# Side-chain chemistry of a minibinder against Listeriaceae shikimate kinase

This site on shikimate kinase from Listeriaceae poses a mixed chemical problem. Hydrophobic side chains lie among arginines, acidic residues and glycine-rich loops, so a binder has to cover nonpolar surface while accommodating the charges and backbone groups around it.

Target sequence: MNQIVLTGFMGAGKSTVGKILAEKLRLPLIDIDTEIQSEHQISITEIFANLGEPVFRTIEHQTLTSALLKDAVISTGGGIILSNDNRSILESADFVVYLKTSPNTFLARLKGDTTRPLIQEKSREEIISLFESRTKLYEGVAHLILETDELTPEEIANQIKQDFEIRKEQA

The starting design, a minibinder of 80 residues: SAESESYELFFRFLIPLDEIIESGNLAPDLLIKAFVKYFKQMNDDEVKKDFLDFFIDFLRNDEDVDFTEEHYQKLMRKVQ

The predicted pose of the binder on its target:
Amino acid sequence: MNQIVLTGFMGAGKSTVGKILAEKLRLPLIDIDTEIQSEHQISITEIFANLGEPVFRTIEHQTLTSALLKDAVISTGGGIILSNDNRSILESADFVVYLKTSPNTFLARLKGDTTRPLIQEKSREEIISLFESRTKLYEGVAHLILETDELTPEEIANQIKQDFEIRKEQA
Amino acid sequence: SAESESYELFFRFLIPLDEIIESGNLAPDLLIKAFVKYFKQMNDDEVKKDFLDFFIDFLRNDEDVDFTEEHYQKLMRKVQ
């Protein structure tokens, strides 16, 4: 099956990587959050606000299940791995790539360009610890793990394409 | 522990917040409703304070969020 699933937090321009990779492989791009918004005709912000995270994760699981039936580059939201049901179906996916970012890169996305941290030091330390403990969940379903902090989206896409082609030849 | 569970909720809110930022739909009323769902579940007062301080600072510093005094007063009423 010509399918690649991209997981991880939004540290390395995951949607940009997905677009470049889909173009390089001549595959459609399926972005799970975009599909949810299109199918339900509401924003994910509205789902979280009005229905809550458990309902969002149920919808997300249904959309992921459907996407995994297709030849595509599949870009997932950062929370995809937190659902037990989502991890279960990702374990059977053909090629799952974990785009690994540091906790500092993740937190920097939330505060913009301010030099002042938005999260108090003790809370920041606890959040980083939780971030790092969740690494096992991403790694547990991944076939390829890429450290992305020092790579461009083009470099990331090229590495994924190379590993995907090698994996297909060995199958 | 109440502290550990409260940090878990804080962390879990950062994930949907990251997804929302990526989507570009940063309506303050919706962000406040989403935040309150996590905030109300917390049972550690120090973590709740840090979480609220983070959220207010995020809303005030993000260029794409039109956070007004009316929104601030609404948030304060919901978290008391």

All structures and effects on binding here are a prediction model's estimates, presumably reasonable but never measured. Each candidate mutates the running best binder and is compared with it.

## 1. D57->T

D57->T, in binder helix 3, is predicted to be tolerated. The aspartate only grazes target R116 and L118, while threonine rests against L118. Exchanging a marginal contact for a small nonpolar one appears to matter little, and the starting design remains the running best.

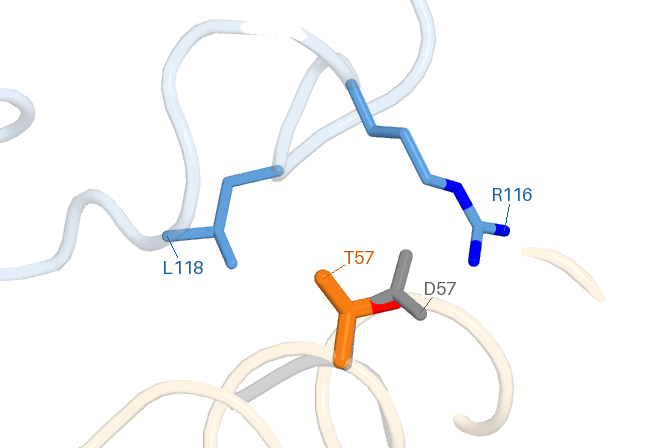
D57->T beside target R116 and L118, with the old side chain in gray, the new one in orange and target residues in blue. These views use one predicted model apiece and draw its polar contacts as dashes; the text goes by what most predictions agree on, which may be fewer bonds.

## 2. Y7->Q

With Y7->Q in helix 1, predicted affinity increases. Tyrosine lies against target S123 and E126 and hydrogen-bonds to S123; glutamine keeps the packing, though not the hydrogen bond in this model. Nearby, binder F10 gains contact with target S123, and binder F11 with target F106. A flexible amide may suit this polar patch better than a bulky ring. Q7 is carried forward.

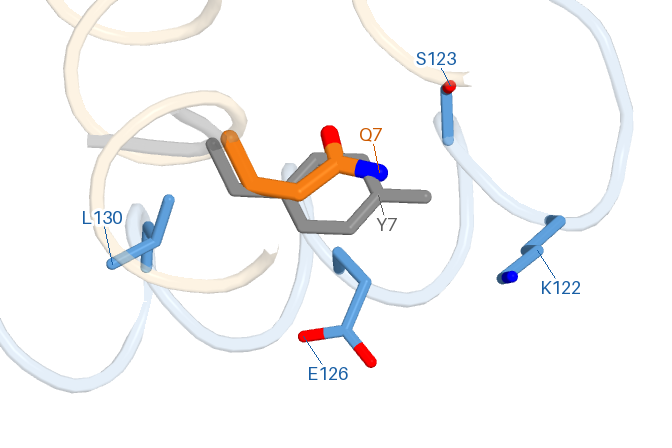
Y7->Q with target K122, S123, E126 and L130.

## 3. G24->Q

The candidate with G24->Q, in the loop after helix 1, is inferior by the score. Glycine brushes target Q37, I44 and T45, whereas glutamine finds no lasting partner. Binder S23 also trades a backbone hydrogen bond to target Q37 for packing against target I44. Glycine allows backbone angles that other residues resist, which this turn may need. The running best keeps G24.

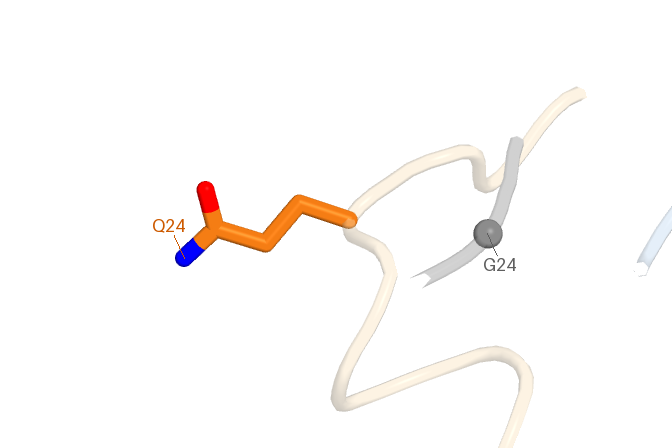
G24->Q, with the old binder laid onto the new pose and no target residue near enough to draw.

## 4. E8->A and E19->Y

Together, the helix 1 mutations E8->A and E19->Y are predicted to be severely damaging. Alanine gives up the salt bridge to target R134 and scarcely reaches target L130. Tyrosine replaces the salt bridge to target R57 with hydrogen bonds to R57 and E60, keeps the bond to the G79 backbone, and spreads across target residues including I44, F48 and F56.

The added packing may fail to repay the lost charge pairs, but the effects of the two mutations cannot be separated. Neither is kept.

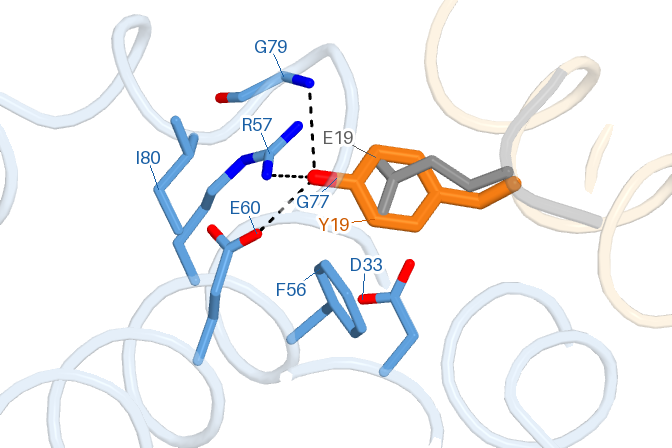
E19->Y among target D33, F56, R57, E60, G77 and G79.

## 5. L14->V

Predicted affinity decreases sharply with L14->V, in the middle of helix 1. Leucine reaches a hydrophobic cluster of target F106, L110 and I127, and the shorter valine misses I127. Binder F10 also loses target I119, and binder F11 loses target F106. Valine probably underfills the cluster, and its beta branching is less suited to a helix. L14 stays.

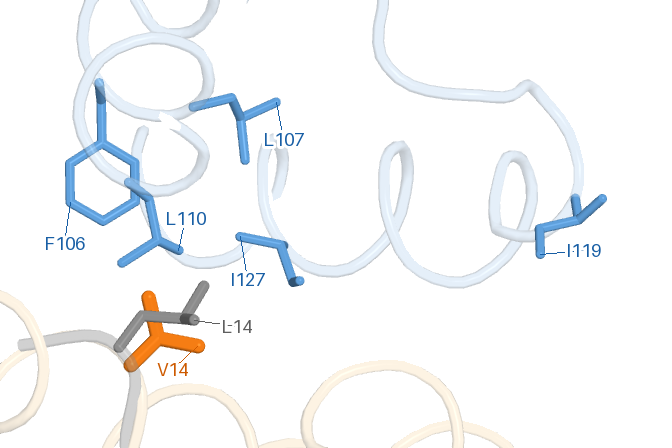
L14->V with target F106, L107, L110, I119 and I127.

## 6. E22->D

E22->D, near the end of helix 1, leaves predicted affinity about the same. Glutamate makes only glancing contact with target R109, while aspartate forms a salt bridge to it. The bridge may add little because binder D18 already pairs with that arginine. The running best is unchanged.

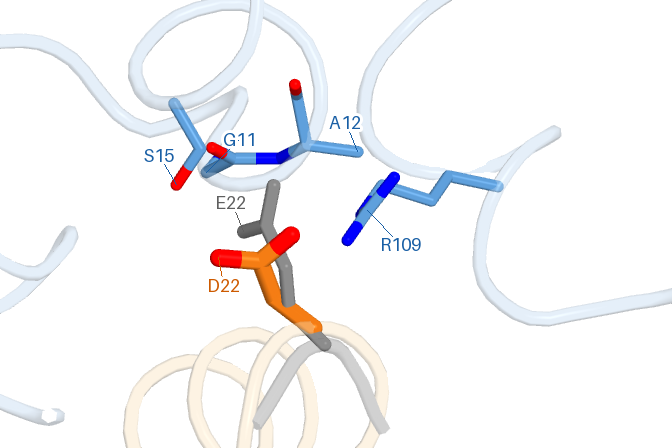
E22->D near target G11, A12, S15 and R109.

## 7. E22->D and K37->R

Combining E22->D with K37->R in helix 2 is predicted to be advantageous. D22 again pairs with target R109, and here also touches target M10 and approaches the like charge of target D31. At binder position 37, lysine simply lies against target A49 and G52, whereas arginine keeps the G52 contact and hydrogen-bonds to the backbone of target A49 and L51.

Since E22->D alone makes little difference, the gain probably comes from arginine, whose guanidinium group can engage neighboring carbonyls at once. Both mutations enter the running best.

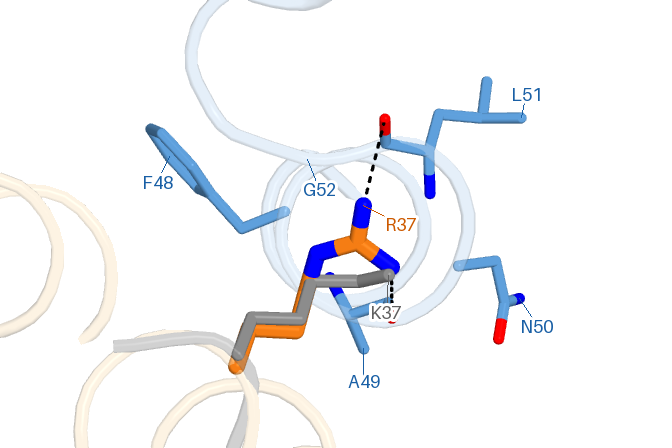
K37->R beside target F48, A49, N50, L51 and G52.

## 8. I20->S and D22->E

Predicted affinity decreases when helix 1 carries both I20->S and D22->E. Isoleucine covers target T45 and F48; serine hydrogen-bonds to T45 but leaves F48. Glutamate keeps the salt bridge to target R109 and loses contact with target M10. The two acids perform alike in candidate 6, so lost nonpolar packing at position 20 is the likelier cause, although I20->S is not tested alone. The running best retains I20 and D22.

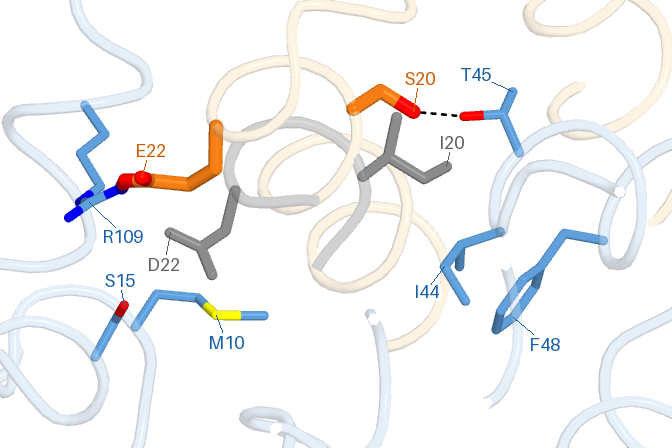
I20->S and D22->E with target M10, S15, I44, T45, F48 and R109.

## 9. Q7->Y

Q7->Y restores the starting residue and is inferior by the score. In this background, both side chains hydrogen-bond to target S123 and sit against S123 and E126, so the contacts do not explain the difference. The result nevertheless agrees with candidate 2, and Q7 stays.

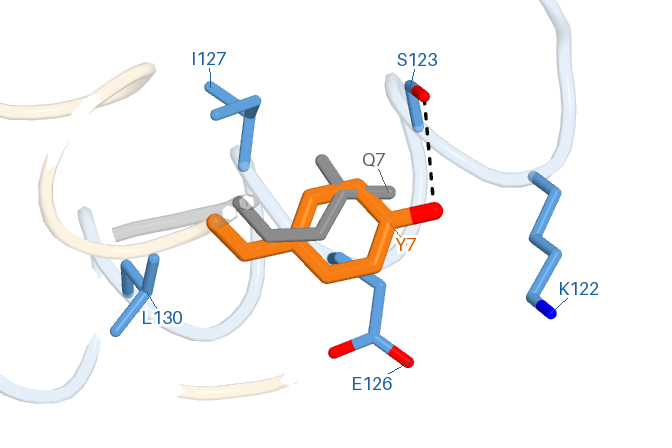
Q7->Y with target K122, S123, E126, I127 and L130.

## 10. R37->Y

R37->Y in helix 2 is predicted to be highly damaging. Tyrosine still meets target G52, but the hydrogen bonds to the backbone of target A49 and L51 disappear. A rigid ring with a single hydroxyl presumably cannot serve these carbonyls as arginine does. Elsewhere, binder R12 loses target L82 and binder L17 loses target L110, so the effect may extend beyond this patch. R37 is retained.

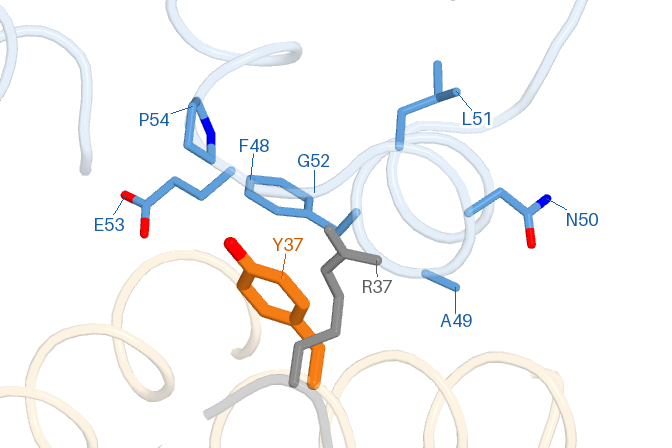
R37->Y alongside the target stretch from F48 to P54.

## 11. F11->L and D22->L

With F11->L and D22->L in helix 1, the candidate is far inferior by the score. Phenylalanine contacts target I127, L130, F131 and R134, while leucine at position 11 reaches target E126, I127 and L130, leaving F131 and R134. Leucine at position 22 cannot form the salt bridge to target R109. Binder Q7 also loses its hold on target S123 and E126.

The bridge seems to add little in candidate 6, which points toward the missing aromatic ring, though a nonpolar residue beside R109 could carry its own cost. Both mutations are dropped.

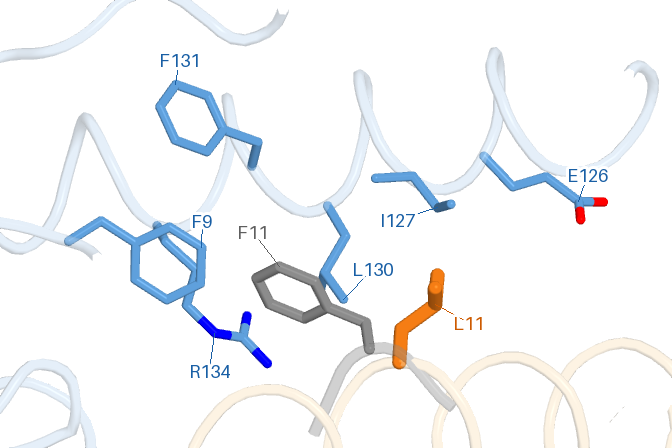
F11->L among target F9, E126, I127, L130, F131 and R134.

## 12. A34->L

Predicted affinity holds roughly steady with A34->L in helix 2. Alanine and leucine both rest on target F48 and A49. The larger side chain finds no new partner, while binder L30 loses target A49 and binder R37 loses target G52. There seems to be room for extra bulk but no net reward, and the running best keeps A34.

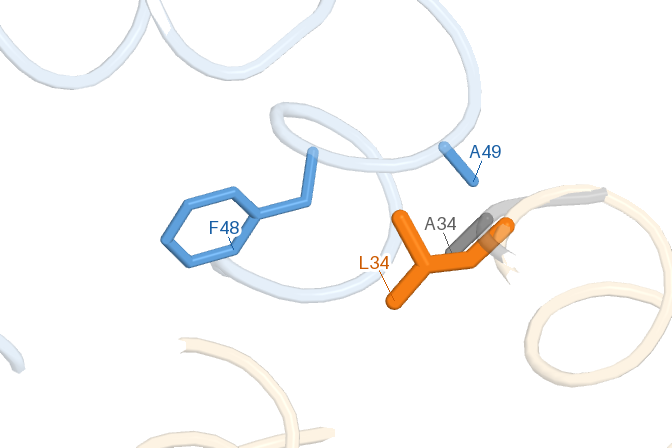
A34->L next to target F48 and A49.

## 13. E8->D

The helix 1 mutation E8->D is predicted to be damaging. Glutamate forms a salt bridge with target R134, but aspartate, one methylene shorter, only skims target L130 and R134. Binder Q7 also loses contact with target S123. As the charge is unchanged, reach is the likely issue, perhaps along with aspartate's lower helix propensity. E8 stays.

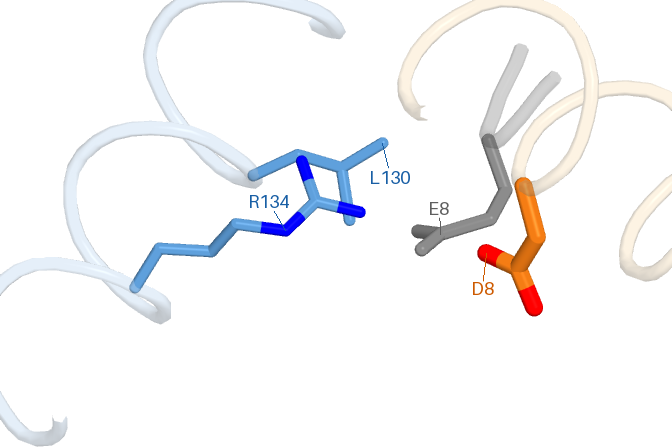
E8->D with target L130 and R134.

## 14. E19->K

With the charge reversal E19->K in helix 1, predicted affinity decreases. Glutamate lies close to the target acids D33 and E60, yet pairs with target R57 and hydrogen-bonds to the backbone of target G79. Lysine gives up both interactions for a salt bridge to target D33 and contact with target I44. The original network appears to be worth more than relief from the nearby like charges. E19 is retained.

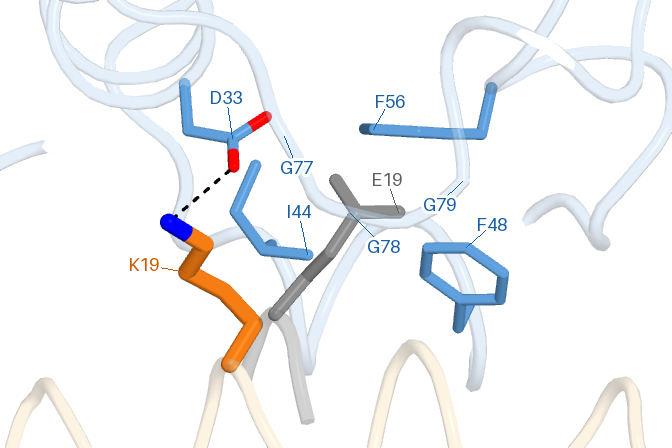
E19->K among target D33, I44, F48, F56 and G77 to G79.

## 15. P16->A

P16->A, within helix 1, is superior by the score. Both residues lie against target F48, so the local contact offers no explanation. Farther away, binder Y38 gains packing on target E53 and binder N61 reaches target G112. Proline lacks the amide hydrogen needed for regular helical bonding, and alanine plausibly steadies the main binding helix. This candidate becomes the running best.

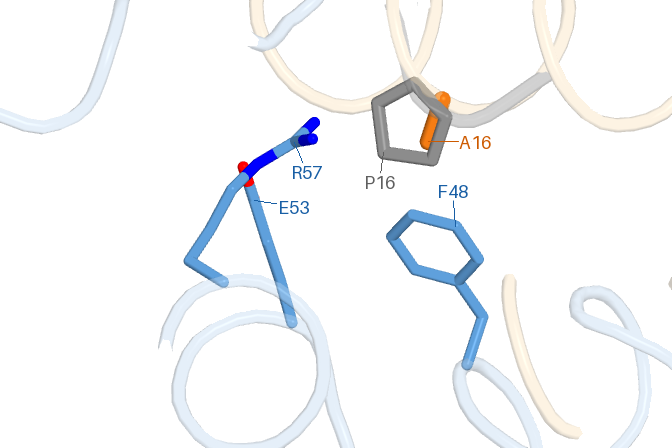
P16->A with target F48, E53 and R57.

## The final design and what the target wants

The best design overall is candidate 15, which carries Y7->Q, P16->A, E22->D and K37->R and is far superior to the start by the score. Its interface is predicted with confidence.

Final sequence: SAESESQELFFRFLIALDEIIDSGNLAPDLLIKAFVRYFKQMNDDEVKKDFLDFFIDFLRNDEDVDFTEEHYQKLMRKVQ

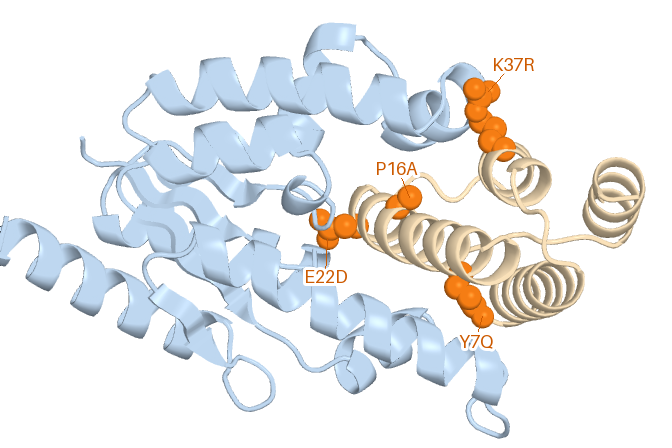
The whole final complex, with the target in pale blue, the binder in pale orange and the side chains that differ from the start as orange spheres.

The predictions favor an interface built on binder helix 1, with nonpolar side chains large enough to fill it. Binder L14 reaches target F106, L110 and I127. On the less certain evidence of paired mutations, an aromatic residue at binder position 11 suits target F131 and R134, and a hydrophobic one at position 20 suits target T45 and F48.

Around this core, the favored polar residues have both the chemistry and the length to meet their partners: binder E8 for target R134, binder E19 for target R57 and the G79 backbone, binder Q7 for target S123 and E126, and binder R37 for the target backbone around L51. The binder is more permissive elsewhere, accepting either acid at position 22, alanine or leucine at 34, and aspartate or threonine at 57.

The predictions argue against proline at binder position 16, glutamine in place of the loop glycine at 24, shorter side chains at 8 or 14, lysine at 19, and tyrosine at 7 or 37.